# Exploring a minibinder's interface with the repressor CtsR

The target is the transcriptional repressor CtsR from Tissierellia, possibly just one domain of it. The starting design is a 94-residue minibinder. All structures and binding outcomes here are computational predictions, and none has been measured.

Target sequence: MAGLTSDIEKFLKALLENAQEGFVEIGRNDLATRFECSPSQINYVLSTRFTPYNGYLIESKRGGNGFIRIITIVEDEDDYINILLKFR

Starting design: SYELMREARDALLQAPDILVEVQGKDTEIAYKVVDLIRLLVKYIKLMRNGAPQEAIEETKKQIREVVDELAKFPSVRPNVEVLREPVEKLLAVQ

Predicted starting complex, target first:
Amino acid sequence: MAGLTSDIEKFLKALLENAQEGFVEIGRNDLATRFECSPSQINYVLSTRFTPYNGYLIESKRGGNGFIRIITIVEDEDDYINILLKFR
Amino acid sequence: SYELMREARDALLQAPDILVEVQGKDTEIAYKVVDLIRLLVKYIKLMRNGAPQEAIEETKKQIREVVDELAKFPSVRPNVEVLREPVEKLLAVQ
Repeated sequence: MAGLTSDIEKFLKALLENAQEGFVEIGRNDLATRFECSPSQINYVLSTRFTPYNGYLIESKRGGNGFIRIITIVEDEDDYINILLKFR
Repeated sequence: SYELMREARDALLQAPDILVEVQGKDTEIAYKVVDLIRLLVKYIKLMRNGAPQEAIEETKKQIREVVDELAKFPSVRPNVEVLREPVEKLLAVQ
């Protein structure tokens, strides 16, 4: 089985793929409860897998303990990542 | 082309840096930077695909407008002014 980080990442990406407006809103505590993990582990996934360099924006409305909004900057992240990474 | 992708990389490397700086702090600025990134990617795709010149010119106009709007925010203005040169080099690629 893939690790906890990978499971959280896959869940959030699936939500984003099904979101017609290219973003999702979800509670940080709701994620921690769902995956039976700490808020620090959720923050780790967000800070490492959902970065602007990976094509995502994270917005928080209450300084990090409320719900978060995850926004897909571009729909085809391979195009964006290829531009940024293959010519580094 | 080779030159297009090099100039695209130079321009796009700086916009995510601005986004990292403002995310979680200023939603209006963050969404404007997302608009800029989306327009830059759109422009690159139009150029690679040989899109009609009118679509290309409209996208250039939109890019310049978003850069000008971002420059109105003092908190990011220095970073935006540095971004202008690579953006204009990109938009000048034939």

The binder rests two helices against the target. Helix 1 lies across the target's Pro52, Tyr53 and Leu57 and its C-terminal stretch around Ile83. Helix 2 follows the target's strand residues Leu57, Glu59 and Arg69 to Thr72, then reaches Ile73, Val74 and Asp79. Each mutant is compared with the parent sequence, meaning the best design so far.

## 1. Leu19Ala

The binder's Leu19, in helix 1, rests against the target's Pro52 and Leu57. For Leu19Ala, predicted affinity is on a par with the parent's. Alanine keeps Pro52 but loses Leu57, while the binder's Val41 picks up the target's Tyr80. A long side chain seems dispensable here, and the parent stays.

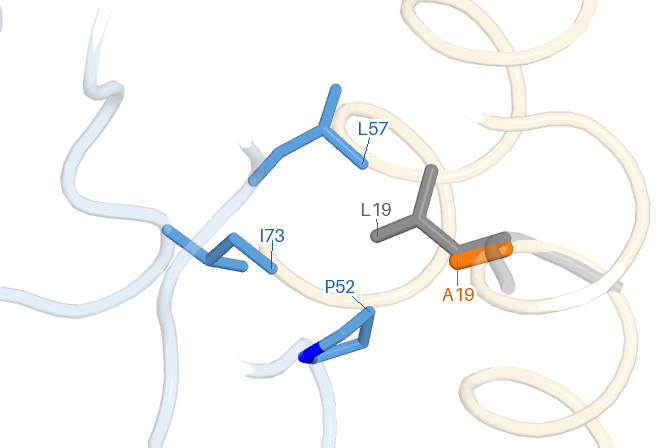
Leu19Ala near Pro52, Leu57 and Ile73, with the old side chain gray, the new one orange and target residues blue. Here and below, any dashes link polar atoms that lie close in one sampled model; the discussion ignores those that don't recur across predictions.

## 2. Lys45His

Lys45, in binder helix 2, forms a salt bridge with the target's Asp79. With Lys45His, modelled binding holds. Histidine finds no lasting partner, so the bridge probably adds little, as is common for exposed charge pairs. The change is not kept.

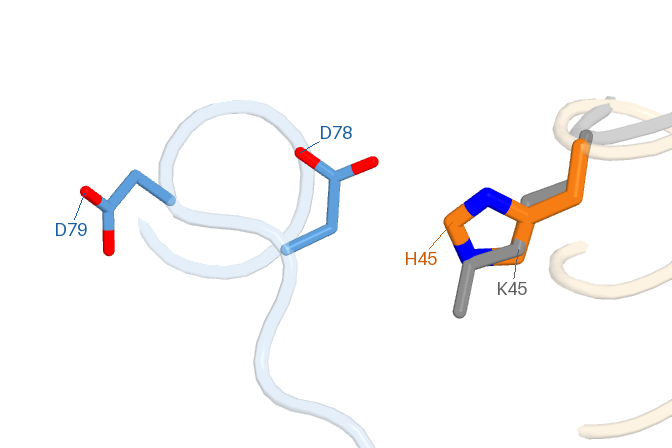
Lys45His beside the target's Asp78 and Asp79.

## 3. Arg9Leu/Gly24Arg/Ile44Tyr

The binder's Arg9 leans on the target's Phe87, its loop residue Gly24 grazes Ile58 and Glu59, and its Ile44 brushes Ile83. Together these changes leave predicted affinity far lower. The model cannot place this mutant reliably, so its contacts offer no explanation and no single change can be blamed.

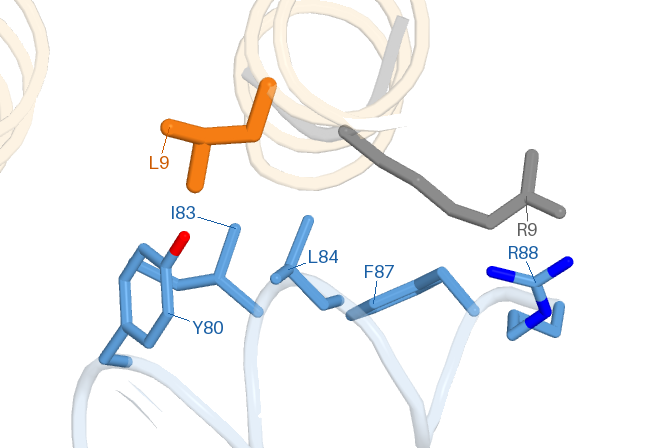
Arg9Leu, laid onto the parent's pose, near the target's Ile83, Leu84, Phe87 and Arg88.

## 4. Leu12Val/Glu21Met/Gln23Met

In binder helix 1, Leu12 touches the target's Ile83 and Glu21 has no regular partner. Gln23 lies against the target's Pro52 and Leu57 and hydrogen-bonds to the Ile58 backbone. This mutant is predicted to bind about as strongly, and the parent stays. Val12 touches Ile83 and Leu84, while Met21 remains unengaged. Met23 loses the hydrogen bond but keeps the packing, which suggests that a long, uncharged side chain can stand in for glutamine.

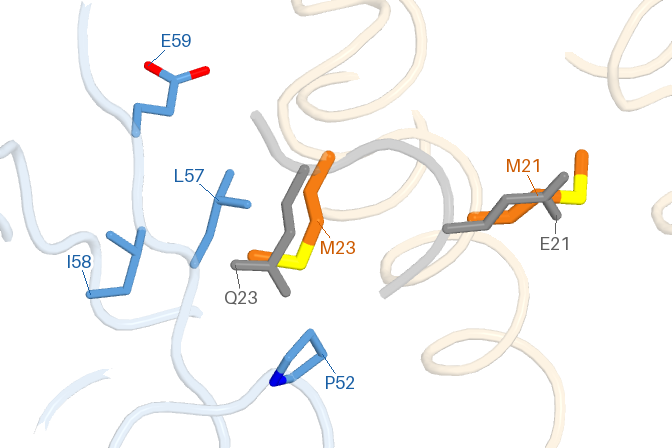
Gln23Met and Glu21Met with the target's Pro52, Leu57, Ile58 and Glu59.

## 5. Gly24Asn

Gly24, in the loop between the binder's contacting helices, skims the target's Ile58 and Glu59. The prediction for Gly24Asn is that binding is flat. Asparagine hydrogen-bonds to the target's Ser60 backbone, perhaps only replacing a bond to water. Glycine stays.

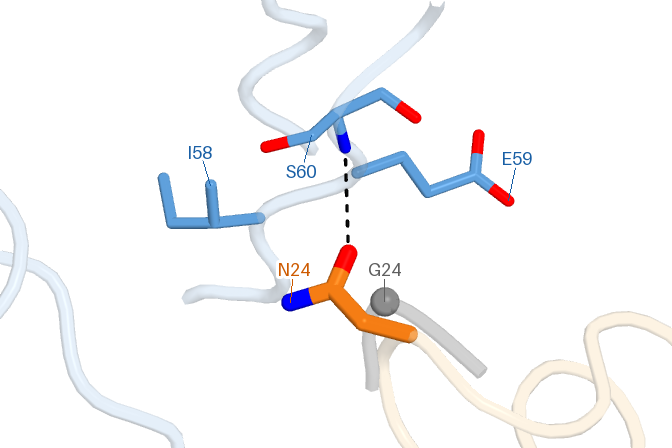
Gly24Asn beside the target's Ile58, Glu59 and Ser60.

## 6. Gln23Phe/Tyr31Val/Val41Ile

The binder's Gln23 meets the target's Pro52, Leu57 and Ile58, and its Val41 touches Val74. Its Tyr31, in helix 2, covers the target's Leu57 and Ile71 and hydrogen-bonds to Arg69. With these changes introduced, computed affinity falls steeply. No trustworthy complex emerges. Disturbing both sides of the Leu57 patch may be responsible, but the effects cannot be separated.

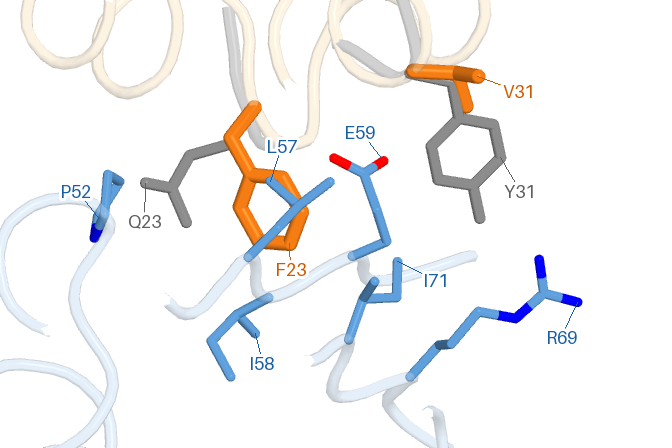
Gln23Phe and Tyr31Val, laid onto the parent's pose, around the target's Pro52, Leu57, Arg69 and Ile71.

## 7. Met5Ile/Gln23Met/Tyr31Phe

The binder's Met5, early in helix 1, grazes the target's Ile83, while Gln23 and Tyr31 hydrogen-bond to the target's Ile58 and Arg69. This combination gives a loss of predicted affinity, and its placement is uncertain. Met23 is tolerated in mutant 4, so suspicion falls on Ile5, on the hydroxyl missing from Phe31, or on losing those hydrogen bonds together.

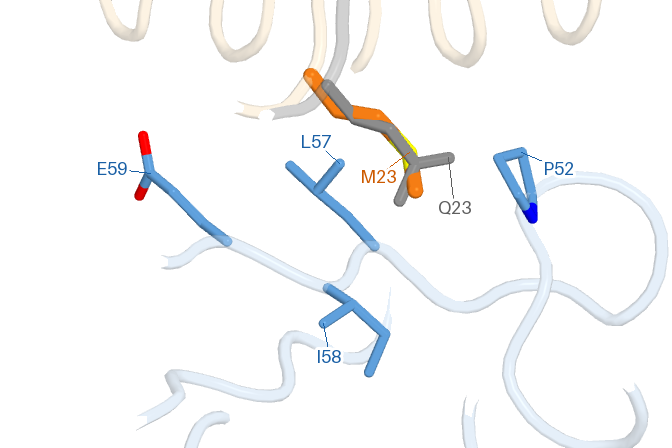
Gln23Met near the target's Pro52, Leu57, Ile58 and Glu59.

## 8. Arg38Leu

Arg38, in binder helix 2, hydrogen-bonds to the backbone of the target's Thr72 and Ile73 and lies against Ile73. For Arg38Leu, modelled binding worsens. No dependable pose remains, but leucine's side chain cannot donate hydrogen bonds, so arginine's hold on that backbone probably matters.

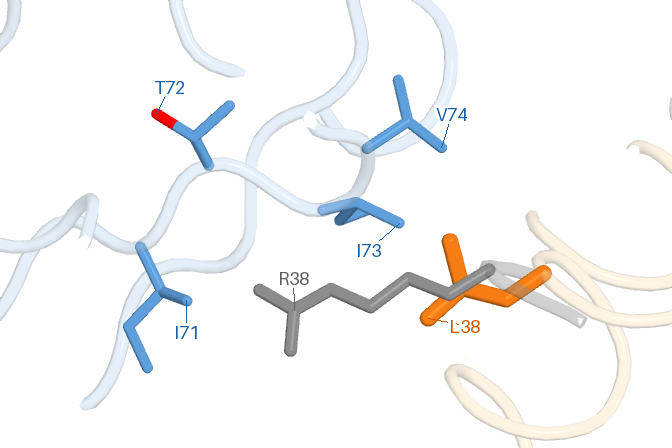
Arg38Leu beside the target's Ile71, Thr72, Ile73 and Val74.

## 9. Met5Ile/Val34Ile/Arg38Tyr

The binder's Met5 brushes the target's Ile83, its Val34 sits against Leu57 and Ile73, and its Arg38 grips the Thr72 and Ile73 backbone. These changes leave expected affinity much lower, with no credible docking. Losing arginine is a plausible cause given mutant 8, though the other changes may contribute.

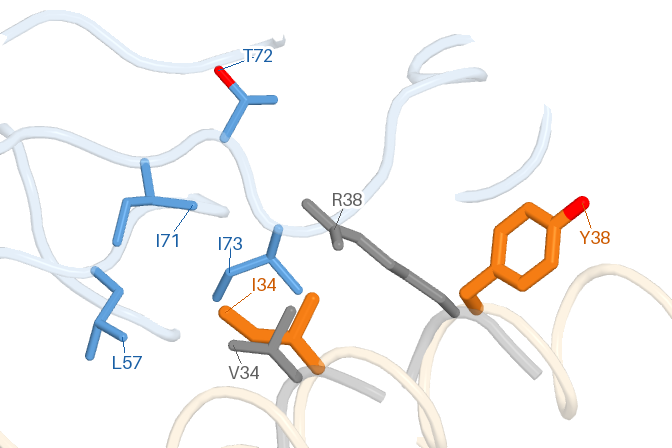
Val34Ile and Arg38Tyr near the target's Leu57, Ile71, Thr72 and Ile73.

## 10. Pro16Thr

Pro16, within binder helix 1, nestles against the target's Pro52 and Tyr53. The Pro16Thr mutant is predicted to bind more strongly, and it becomes the parent sequence. Threonine keeps that packing and adds a hydrogen bond to the target's Tyr80. The new bond may explain the gain, as may restoring the helical backbone NH that proline lacks.

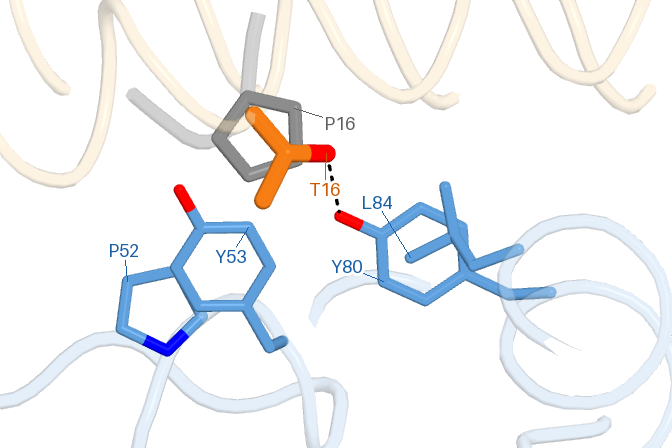
Pro16Thr among the target's Pro52, Tyr53, Tyr80 and Leu84.

## 11. Asp17Lys/Leu19Val/Lys45Ala

In the new parent, the binder's Asp17 hydrogen-bonds to the target's Tyr53, its Leu19 touches Pro52, Leu57 and Ile73, and its Lys45 only grazes Asp79. The computed call for this mutant is that binding is level, so the parent stays. Lys17 merely brushes Tyr53, Val19 keeps only Pro52, and Ala45 remains marginal. The lost contacts appear dispensable, echoing mutants 1 and 2.

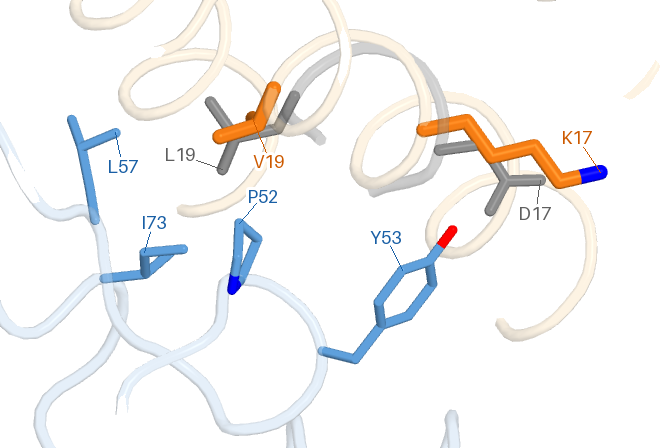
Leu19Val and Asp17Lys near the target's Pro52, Tyr53, Leu57 and Ile73.

## 12. Val34Met

The binder's Val34 now touches just the target's Ile73. With Val34Met introduced, predicted affinity holds steady. Methionine extends to the target's Leu57 and Ile71, but the cost of ordering its flexible chain may offset the extra packing. Valine stays.

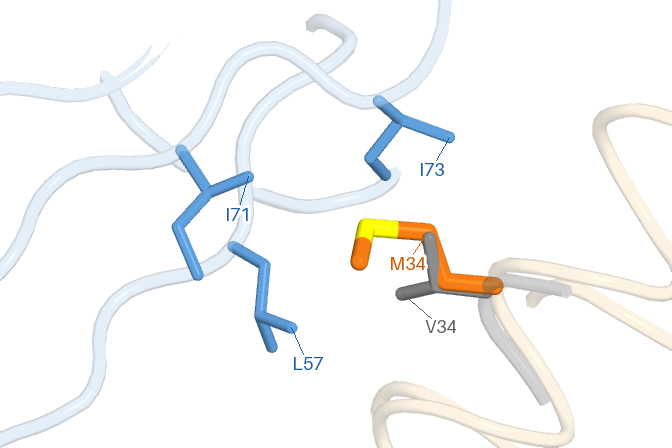
Val34Met against the target's Leu57, Ile71 and Ile73.

## 13. Leu13Thr/Asp17Leu/Gln23Val

Along helix 1, the binder's Leu13 touches the target's Leu84, its Asp17 bonds to Tyr53, and its Gln23 engages Pro52, Leu57 and Ile58. This trio gives a large loss of predicted affinity. Thr13 and Leu17 hardly reach their partners, and Val23 retains only Leu57. Since mutant 11 tolerates losing Asp17, the shortened side chains at 13 and 23 are the likelier causes.

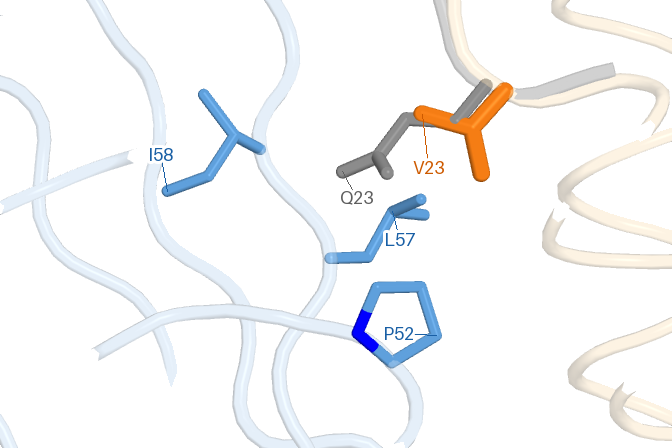
Gln23Val near the target's Pro52, Leu57 and Ile58.

## 14. Tyr31Trp

The binder's Tyr31 covers the target's Leu57 and Ile71 and hydrogen-bonds to Arg69. For Tyr31Trp, modelled binding worsens. Tryptophan keeps the packing but bonds to the target's Glu59 instead of Arg69. The binder's Thr27 loses its own bond to Glu59, and its Val34 loses Ile73, suggesting that the larger ring unsettles its neighbours.

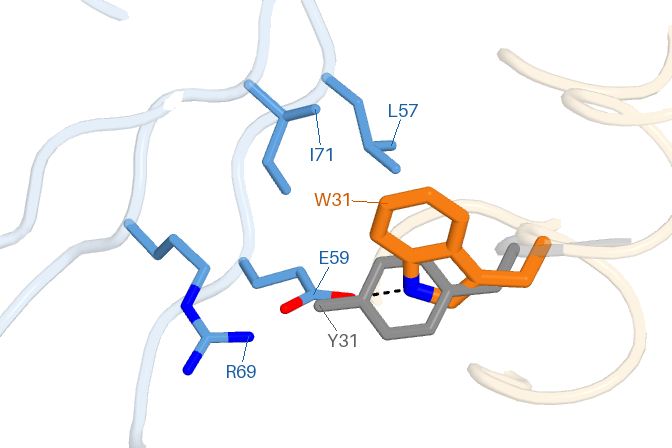
Tyr31Trp among the target's Leu57, Glu59, Arg69 and Ile71.

## 15. Met5Leu/Arg9Tyr/Tyr31Gln

In this parent, the binder's Met5 touches the target's Ile83 and Phe87. Its Arg9 spans Ile83, Leu84, Phe87 and Arg88 and bonds to the Phe87 backbone, while its Tyr31 holds Leu57, Ile71 and Arg69. The changes leave computed affinity far lower, and the binder cannot be positioned with confidence. Disrupting two distant parts of the interface may be too much, though no change is isolated.

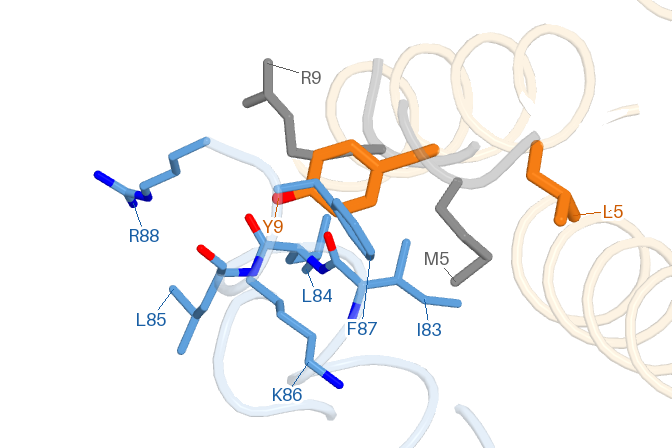
Arg9Tyr and Met5Leu, laid onto the parent's pose, beside the target's Ile83 to Arg88.

## 16. Val20Ala/Gly24Tyr/Val34Leu

The binder's Val20 rests on the target's Pro52 and Tyr53, its Gly24 has no stable contact, and its Val34 touches Ile73. This mutant is predicted to bind more strongly and becomes the parent sequence. Ala20 keeps valine's partners, Tyr24 settles against Ile58, and Leu34 spans Leu57 and Ile73. The binder's Tyr31 shifts from Leu57 toward Glu59, and its Thr27 trades a bond with Glu59 for packing. Better hydrophobic coverage may explain the gain, but the credit belongs to the set.

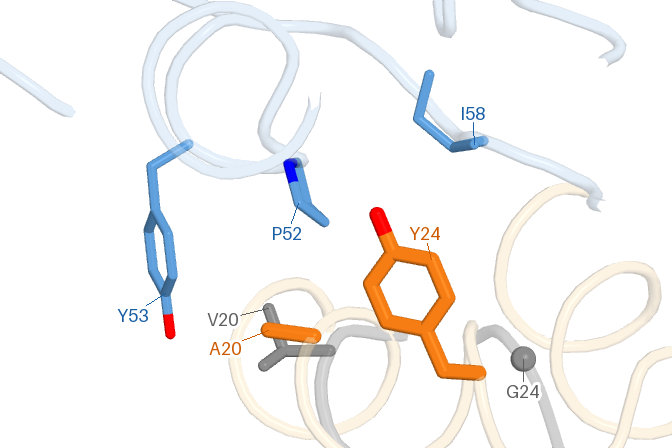
Val20Ala and Gly24Tyr with the target's Pro52, Tyr53 and Ile58.

## 17. Gln23Lys

The binder's Gln23 still lies against the target's Pro52 and Leu57 and bonds to the Ile58 backbone. The prediction for Gln23Lys is that binding is sharply down. Lysine makes no lasting contact, and the binder's Leu34 loses Leu57. Because methionine is tolerated without the hydrogen bond, the likelier problems are lost packing and a charge beside a nonpolar patch.

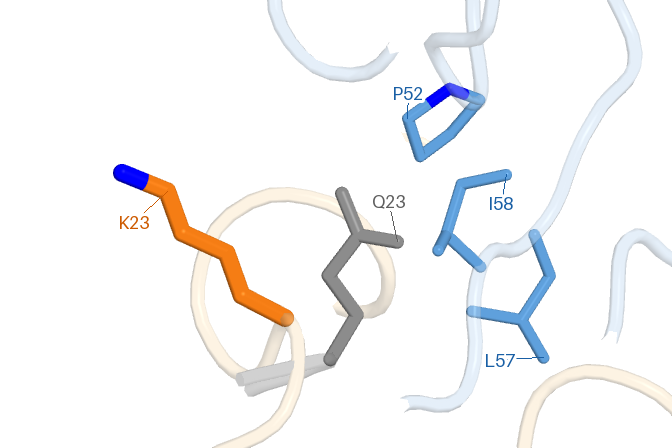
Gln23Lys near the target's Pro52, Leu57 and Ile58.

## 18. Val41Tyr

Val41, in binder helix 2, touches the target's Val74. With Val41Tyr introduced, predicted affinity rises, and the change is kept. Tyrosine reaches the target's Val74, Asp79 and Ile83 and hydrogen-bonds to Asp79. Its ring and hydroxyl seem to suit this mixed surface, even though the binder's Arg38 and Lys45 give up some packing.

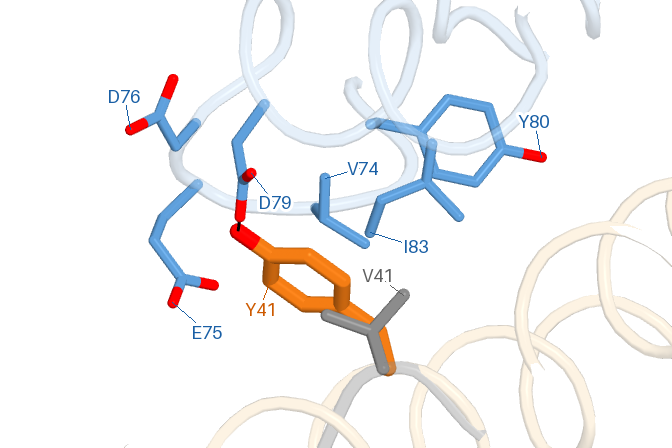
Val41Tyr among the target's Val74, Asp79, Tyr80 and Ile83.

## The resulting design

The best design carries Pro16Thr/Val20Ala/Gly24Tyr/Val34Leu/Val41Tyr. It has a confidently modelled interface and is predicted to bind far better than the start.

Final design: SYELMREARDALLQATDILAEVQYKDTEIAYKVLDLIRLLYKYIKLMRNGAPQEAIEETKKQIREVVDELAKFPSVRPNVEVLREPVEKLLAVQ

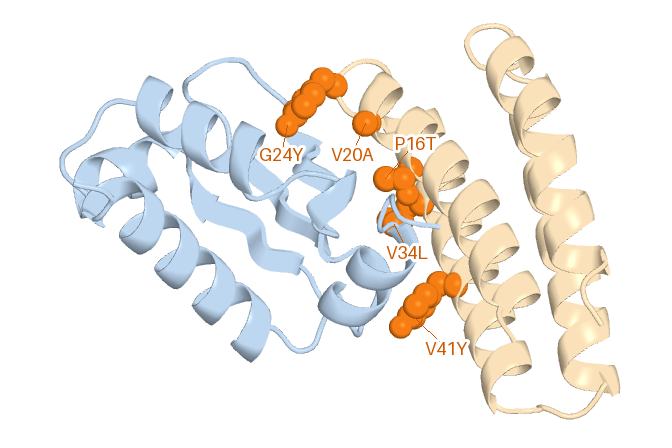
The final complex, with the target pale blue, the binder pale orange and the changed side chains as orange spheres.

## What this target wants from a binder

The predictions favor covering the target's nonpolar surface around Pro52, Leu57, Ile73 and Ile83 with side chains that also satisfy nearby polar groups. On the binder, that means threonine at 16 for the target's Tyr80, tyrosine at 31 for Ile71 and Arg69, arginine at 38 for the Thr72 and Ile73 backbone, and tyrosine at 41 for Asp79. Binder position 23 appears to need a long, uncharged residue, preferably glutamine.

Ala20, Tyr24 and Leu34 on the binder are favored as a group. Its Met5, Arg9 and Leu13 are worth retaining, although they are only tested in combinations, while positions 17, 19 and 45 look forgiving. The predictions argue against lysine at 23, tryptophan at 31 and leucine at 38, and against assuming that an added contact means tighter binding.